# Recognizing a CdiI immunity protein domain with a helical minibinder

A surface that mixes charged, polar and greasy groups poses a problem of placement: a partner must cover the hydrocarbon while leaving the polar atoms something to pair with. The target here, a CdiI immunity protein domain-containing protein from Planctomycetota, possibly represented by just one domain, offers such a surface to a 71-residue minibinder. All structures and outcomes below are model predictions, untested by experiment.

Target sequence: MDLKDYCSQRWPQLYEFSHYFNEDVNELFGSTEGAIGAFLSNSSPEHVERVLNELEEYLVFSREYLSKHPEANDDYLYDSMAFNYIPSAEGYTAIGWLEHVRERFRDYLARTQGQGQ

Starting binder: MLSDAEFEEMLARKRKEYPEIIDEALRELERSGLPPQARDIFYIWLIVSVGRVTPEDVRRKLRELAEESRQ

The two are predicted to dock like this:
């Protein structure tokens, strides 16, 4: 099973999130940051929490993988989860960008949990 | 965020490329009874996901949105 098949089957909610990062991202959402924002605006807190839980597991896997394959940094997000995104173009490592996404999700949940039940 | 016309144009492009799954997804959406906000969420999901999802994935997403709409 190749890396993309393994990761997308293991973390299907995160794979759904990755669909926002496609060849049309600038037309649809203006930017990579716009795509994160669009996902959050288009998702319930419960859905974002499911994706965040998967993102945490994917980060553990990703740190291990990239420790053994450091040359893969710019290709990793695409090759493992189909994010059409090159993190170094915005000054991120692959892990750094994923940690940035995690912080965006955590911030969203903190704000919406103050409004919910 | 794209206007309704811009989303319709994008959907039309995806429909040309994936006519069977888009047509079925839209029929399933009509049968779902989802409120307008949930339908808008589904449209965005469909546009970004088509080419990577099966009809079963479409049904699962509609069920998810229906459950979330009751809360």
């Amino acid at each position: 099973m190749d890396l993309k098949d393994y990761c997308s089957q293991r973390w299907p909610q995160l794979y759904e999130f990755s669909h926002y990062f496609n060849e049309d991202v600038n037309e649809l959402f203006g930017s990579t940051e716009g795509a994160i924002g669009a996902f959050l605006s288009n998702s319930s807190p419960e859905h974002v929490e499911r994706v965040l839980n998967e993102l945490e597991e994917y980060l553990v896997f990703s740190r291990e993988y990239l420790s053994k394959h450091p040359e893969a940094n710019d290709d990793y997000l695409y090759d493992s989860m189909a994010f059409n995104y090159i993190p170094s173009a915005e000054g991120y490592t692959a892990i750094g960008w994923l940690e940035h996404v995690r912080e965006r999700f955590r911030d969203y949940l903190a704000r919406t949990q103050g409004q919910g039940q | 965020m794209l206007s309704d016309a811009e989303f319709e144009e994008m959907l039309a492009r995806k429909r040309k490329e994936y006519p069977e799954i888009i047509d079925e997804a839209l029929r399933e959406l009509e049968r779902s009874g989802l409120p307008p906000q949930a339908r808008d969420i589904f449209y965005i999901w469909l546009i970004v996901s088509v080419g990577r999802v099966t009809p079963e994935d479409v049904r699962r997403k509609l069920r998810e949105l229906a459950e979330e709409s009751r809360q």

The binder initially lays its third helix across the target's Y20, L28 and F29 and the neighboring E16, H19 and N42. Its first helix reaches the target's acidic D24 and E27, while its fourth brings charges to E16 and R50. Each candidate is made from, and compared with, the parent sequence, meaning the best design so far.

## The C-terminus and the third helix

The first candidate changes Q to S at position 71, the binder's last residue, which has no lasting contact with the target. Applied to this binder, the substitution yields predicted binding equivalent to that of the parent sequence, which is retained. Serine finds no partner either, so this end of the chain probably contributes little.

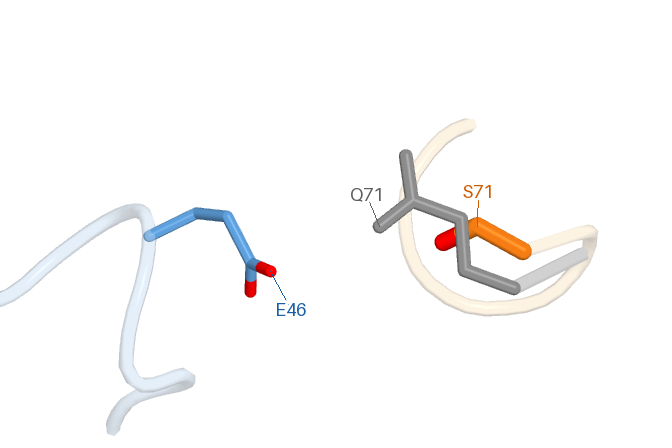
Q to S at position 71 is shown with target E46; in the close-ups, the old side chain is gray, the new one orange and target residues blue. In every panel, a dashed line is a polar contact in that particular model; the discussion ignores those that don't recur across predictions.

In the third helix, the binder's S49 rests against the target's H19 and hydrogen bonds to it. The next candidate changes S to Y at position 49. Predicted binding is greatly weakened, and the substitution is dropped. The tyrosine variant cannot be placed on the target with any confidence. Although it keeps a hydroxyl, its ring probably demands more room than the approach to H19 allows.

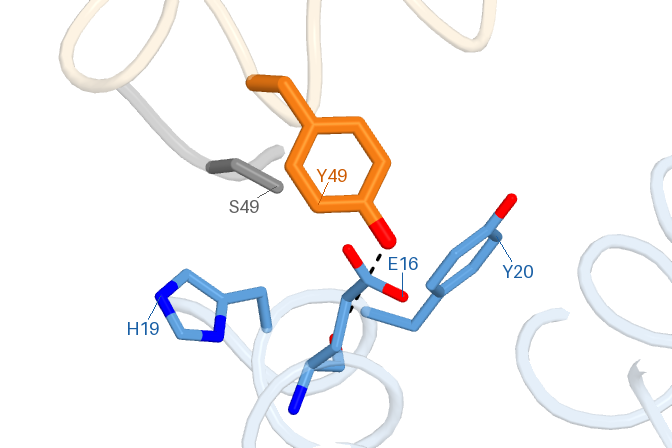
S to Y at position 49, with target E16, H19 and Y20.

Another candidate changes Q to R at position 37, earlier in the same helix, where glutamine holds no target residue. In the model, this appears to improve binding, and the candidate becomes the parent sequence. The arginine only grazes the target's S41, while the backbone hydrogen bond from binder I41 to target N42 disappears. Arginine's reach may help, but these contacts do not account for the gain.

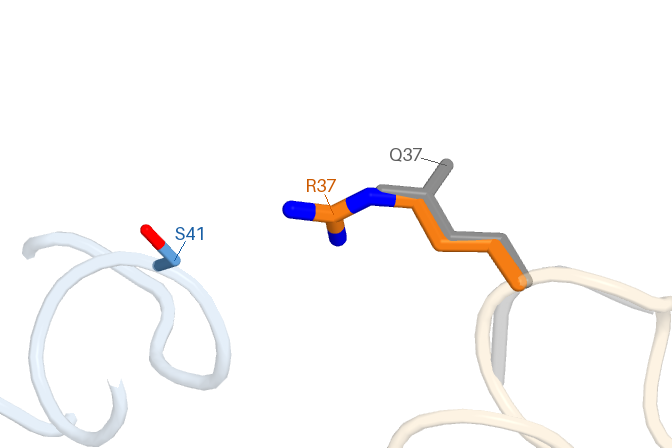
Q to R at position 37, with target S41.

Two substitutions follow together: W to Y at position 45 and S to A at position 69. The binder's W45 lies against the target's E16 and hydrogen bonds to it, whereas S69, in the fourth helix, has no steady partner. What the pair does to predicted binding is strengthen it, and both are carried forward.

Y45 still covers E16, without the hydrogen bond, and A69 stays clear of the target. Elsewhere, binder R37 gains a hydrogen bond to target N42, binder E64 gains one to H47, and binder E68 settles against S44, while the salt bridge from binder K14 to D24 is lost. A smaller ring may let the helices seat differently, and alanine generally favors helix, but neither substitution can be credited alone.

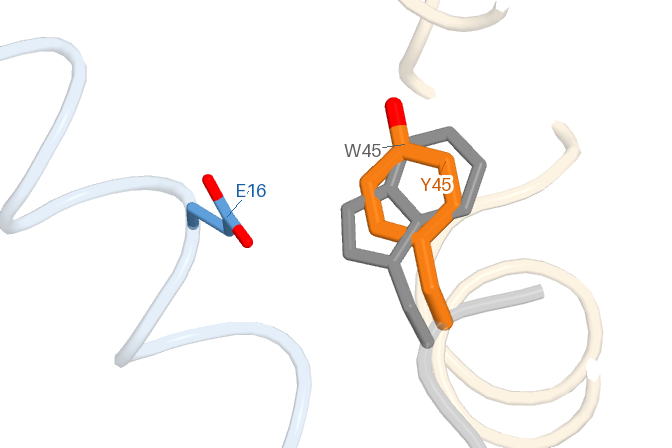
W to Y at position 45, with target E16.

Just past the third helix, the binder's V50 sits in a loop without engaging the target. Once V to A at position 50 is introduced, the modelled interaction persists essentially unaltered, and the parent sequence stands. Alanine likewise engages nothing, suggesting that valine's extra methyl groups matter little to recognition.

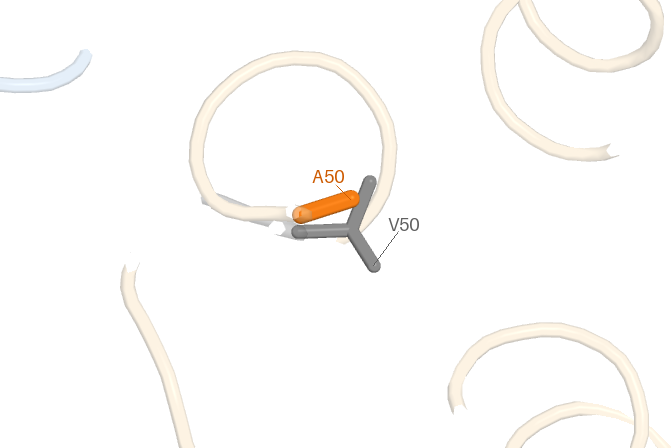
V to A at position 50, with no target residue near enough to draw.

## The charged face of the fourth helix

The binder's K61 lies along the target's E16 and forms a salt bridge with it. With K to I at position 61, the binder is expected to bind far less tightly, so lysine stays. The binder adopts a different pose, in which I61 touches the target's M1 and Y6. Isoleucine offers nothing to a carboxylate, and the rearrangement suggests that the charge pair helps to locate the binder.

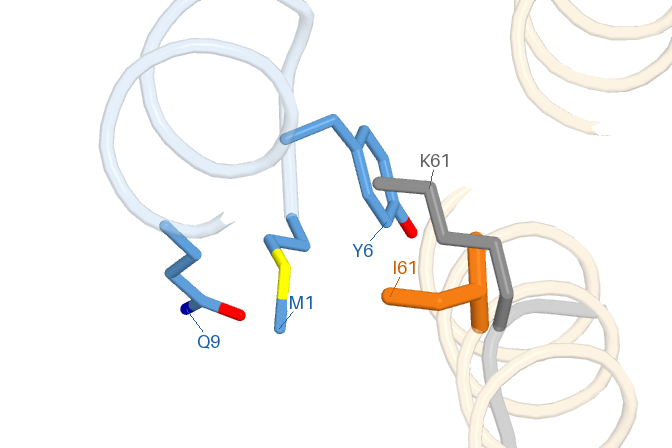
K to I at position 61, with the old binder laid onto the new pose and target M1, Y6 and Q9 drawn.

Further along, the binder's E68 touches the target's S44 and hydrogen bonds to it. E to K at position 68, applied to this binder, yields a much looser predicted complex and is discarded. The lysine lies near the target's R50, positive against positive. The pose shifts, and the hydrogen bonds from binder R37 to N42 and binder E64 to H47 vanish. Repulsion, added to the loss of an acceptor for S44, is a plausible cause.

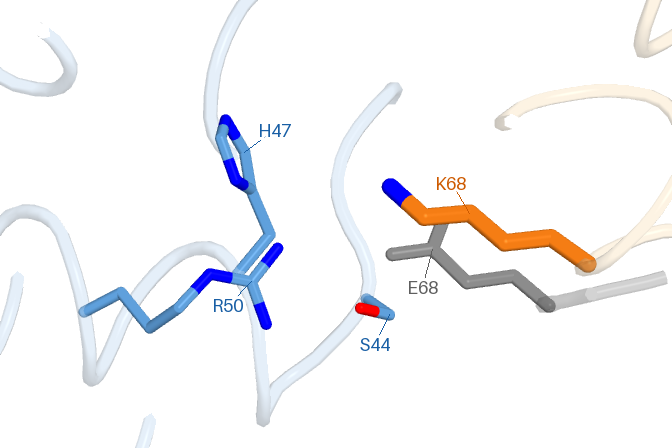
E to K at position 68, with target S44, H47 and R50.

## The third and first helices

The next candidate combines R to N at position 37 with Y to L at position 45. In the parent sequence, R37 hydrogen bonds to the target's N42 and the backbone of S41, while Y45 covers E16. Computed binding is sharply weakened, and neither substitution is kept.

N37 has no lasting partner, and L45 touches the target's E16 and Y20. Binder I44 leaves F29, and binder E64 loses H47 and R50, although the K14 bridge to D24 returns. Asparagine is probably too short to replace arginine, and leucine lacks a flat ring, but their effects cannot be separated.

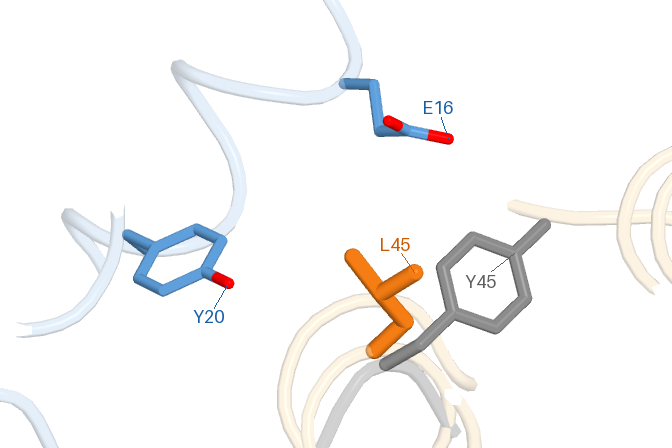
Y to L at position 45, with target E16 and Y20.

In the first helix, the binder's F7 makes no persistent contact with the target. F to L at position 7 appears to improve binding in the model, giving a new parent sequence. Leucine makes no such contact either, so the interface does not explain the result. A change in the binder's own packing is one possibility.

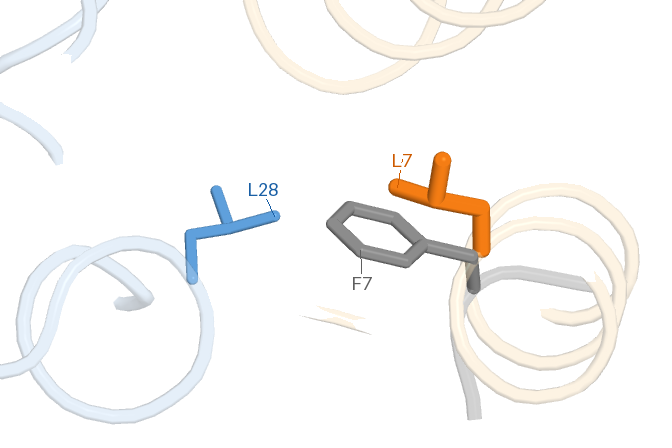
F to L at position 7, with target L28.

## Opposite the target's E16 and R50

One candidate changes both E to P at position 64 and E to Y at position 68. The binder's E64 forms a salt bridge with the target's R50, and E68 hydrogen bonds to S44. What these substitutions do to predicted binding is weaken it, and both are set aside. Neither new residue holds on to the target. Proline may distort the fourth helix, and tyrosine fails to replace the bond to S44; either could be responsible.

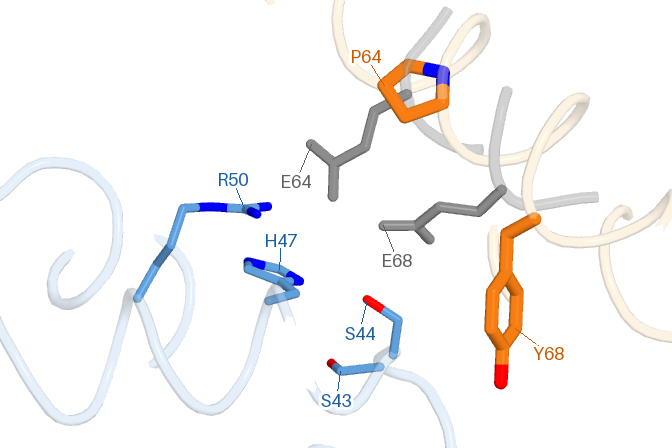
E to P at position 64 and E to Y at position 68, with target S43, S44, H47 and R50.

The binder's K61 is still paired with the target's E16. Once K to E at position 61 is introduced, the modelled interaction weakens, and the parent sequence is kept. Two carboxylates now sit close together, and binder E64 loses R50, though binder K14 regains D24. As with isoleucine, the missing positive charge is the likely cause. The contacts leave unclear why reversing the charge costs less than removing it.

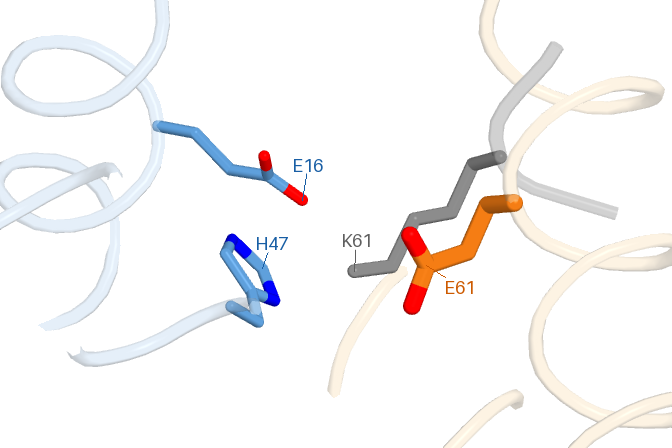
K to E at position 61, with target E16 and H47.

The next substitution, E to A at position 64, alters only the glutamate that pairs with the target's R50. With it, the binder is expected to bind about as tightly, and the parent sequence remains. Alanine has no steady partner, so this salt bridge seems dispensable, perhaps because water competes well for both charges. The earlier double substitution therefore more likely suffered from proline itself or from the change at position 68.

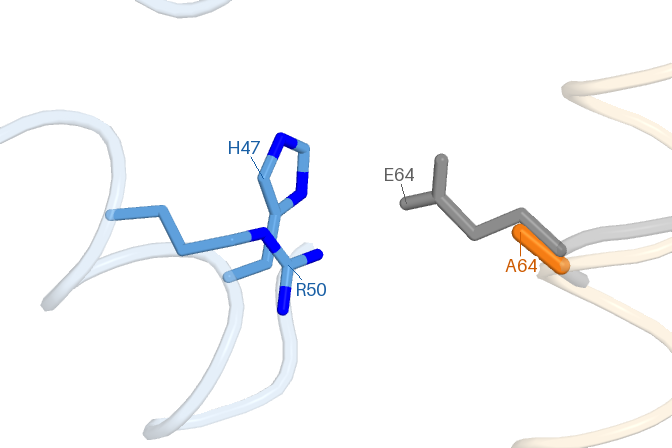
E to A at position 64, with target H47 and R50.

## Along the third helix and its flanks

The binder's I41 rests against the target's N42. I to K at position 41, applied to this binder, yields a far looser complex in the prediction and is not adopted. Lysine still touches N42, but binder I44 moves onto N42 and away from the target's F29. A flexible, charged side chain may support this hydrophobic packing less well than compact isoleucine.

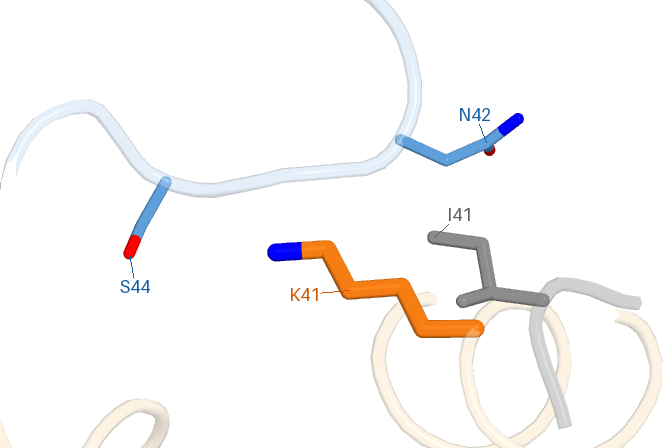
I to K at position 41, with target N42 and S44.

Another candidate changes S to N at position 49, where serine hydrogen bonds to the target's H19. Predicted binding is strongly weakened, so serine stays. Asparagine preserves both the contact and the hydrogen bond, and binder K14 even regains D24, so the contacts alone do not explain the loss. Taken with the tyrosine result, it suggests a space too tight for side chains larger than serine.

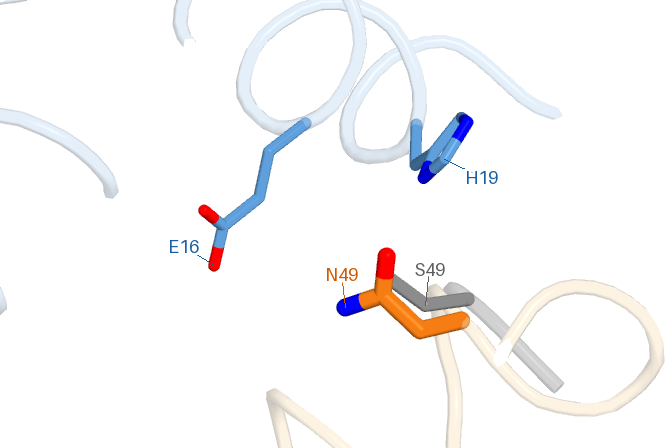
S to N at position 49, with target E16 and H19.

L to I at position 2 is then paired with I to Y at position 41. The binder's L2, in the N-terminal loop, touches the target's L28, and I41 touches N42. In the model, the pair appears to impair binding severely, and the parent sequence is unchanged.

I2 now meets the target's F29, while Y41 lies against N42 and H47 and hydrogen bonds to E16 and H47. Binder E68 gives up its bond to S44 and takes over R50 from E64. Tyrosine may disturb its neighbors, as lysine seemed to, although position 2 could share the blame. New hydrogen bonds do not ensure stronger predicted binding.

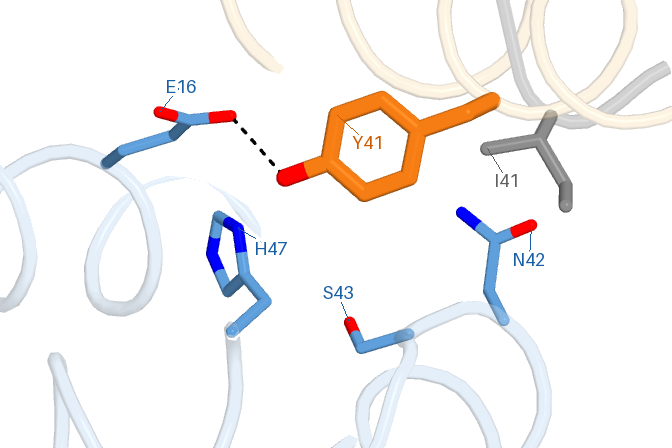
I to Y at position 41, with target E16, N42, S43 and H47.

A further candidate joins I to F at position 47 with K to H at position 61. The binder's I47 sits against the target's L28, and K61 pairs with E16. What the combination does to computed binding is weaken it greatly, and it is discarded. F47 keeps L28, but H61 offers E16 a hydrogen bond in place of the salt bridge. Binder Y45 also leaves E16, and E64 loses R50. Histidine's largely neutral ring fits the pattern at position 61, though the bulkier phenylalanine may contribute.

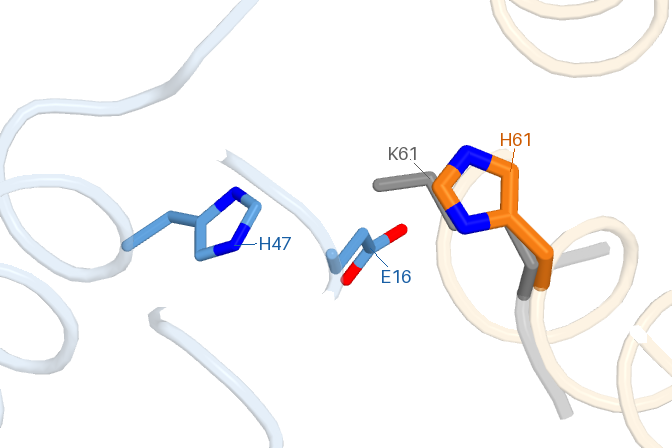
K to H at position 61, with target E16 and H47.

## What the target asks of a binder

The best design carries F to L at position 7, Q to R at 37, W to Y at 45 and S to A at 69. It is predicted to bind far better than the starting binder, with a confidently modelled interface.

Final binder: MLSDAELEEMLARKRKEYPEIIDEALRELERSGLPPRARDIFYIYLIVSVGRVTPEDVRRKLRELAEEARQ

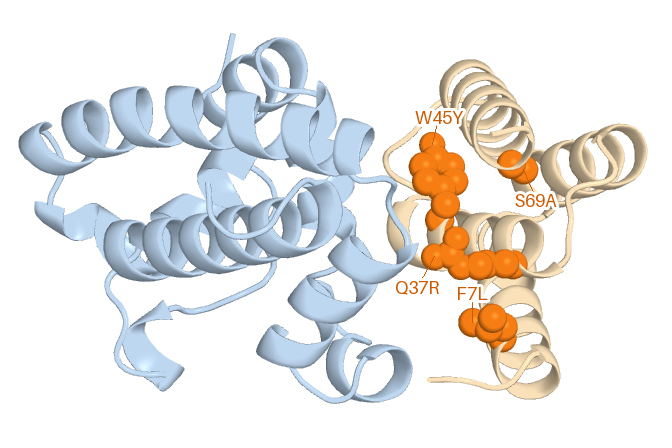
The final complex, with the target pale blue, the binder pale orange and side chains that differ from the start as orange spheres.

The predictions favor a hydrophobic center, with binder I44 and V48 covering the target's Y20 and F29, and binder L2, M10 and I47 meeting L28. Binder R13 pairs with E27 at the edge. These roles rest on modelled contacts, as none of these residues is varied alone.

Around that center, the predictions favor a small serine at binder position 49 against H19, compact isoleucine at 41 against N42, and lysine at 61 against E16. They also favor arginine at 37 reaching S41, glutamate at 68 bonding to S44, and leucine at 7. Tyrosine at 45 suits E16, though its support comes only from paired substitutions. Positions 50, 64 and 71 tolerate the small residues tried.

The predictions disfavor added bulk at 49, lysine or possibly tyrosine at 41, loss of the positive charge at 61, and a positive charge at 68 near the target's R50. Proline within the fourth helix is also suspect.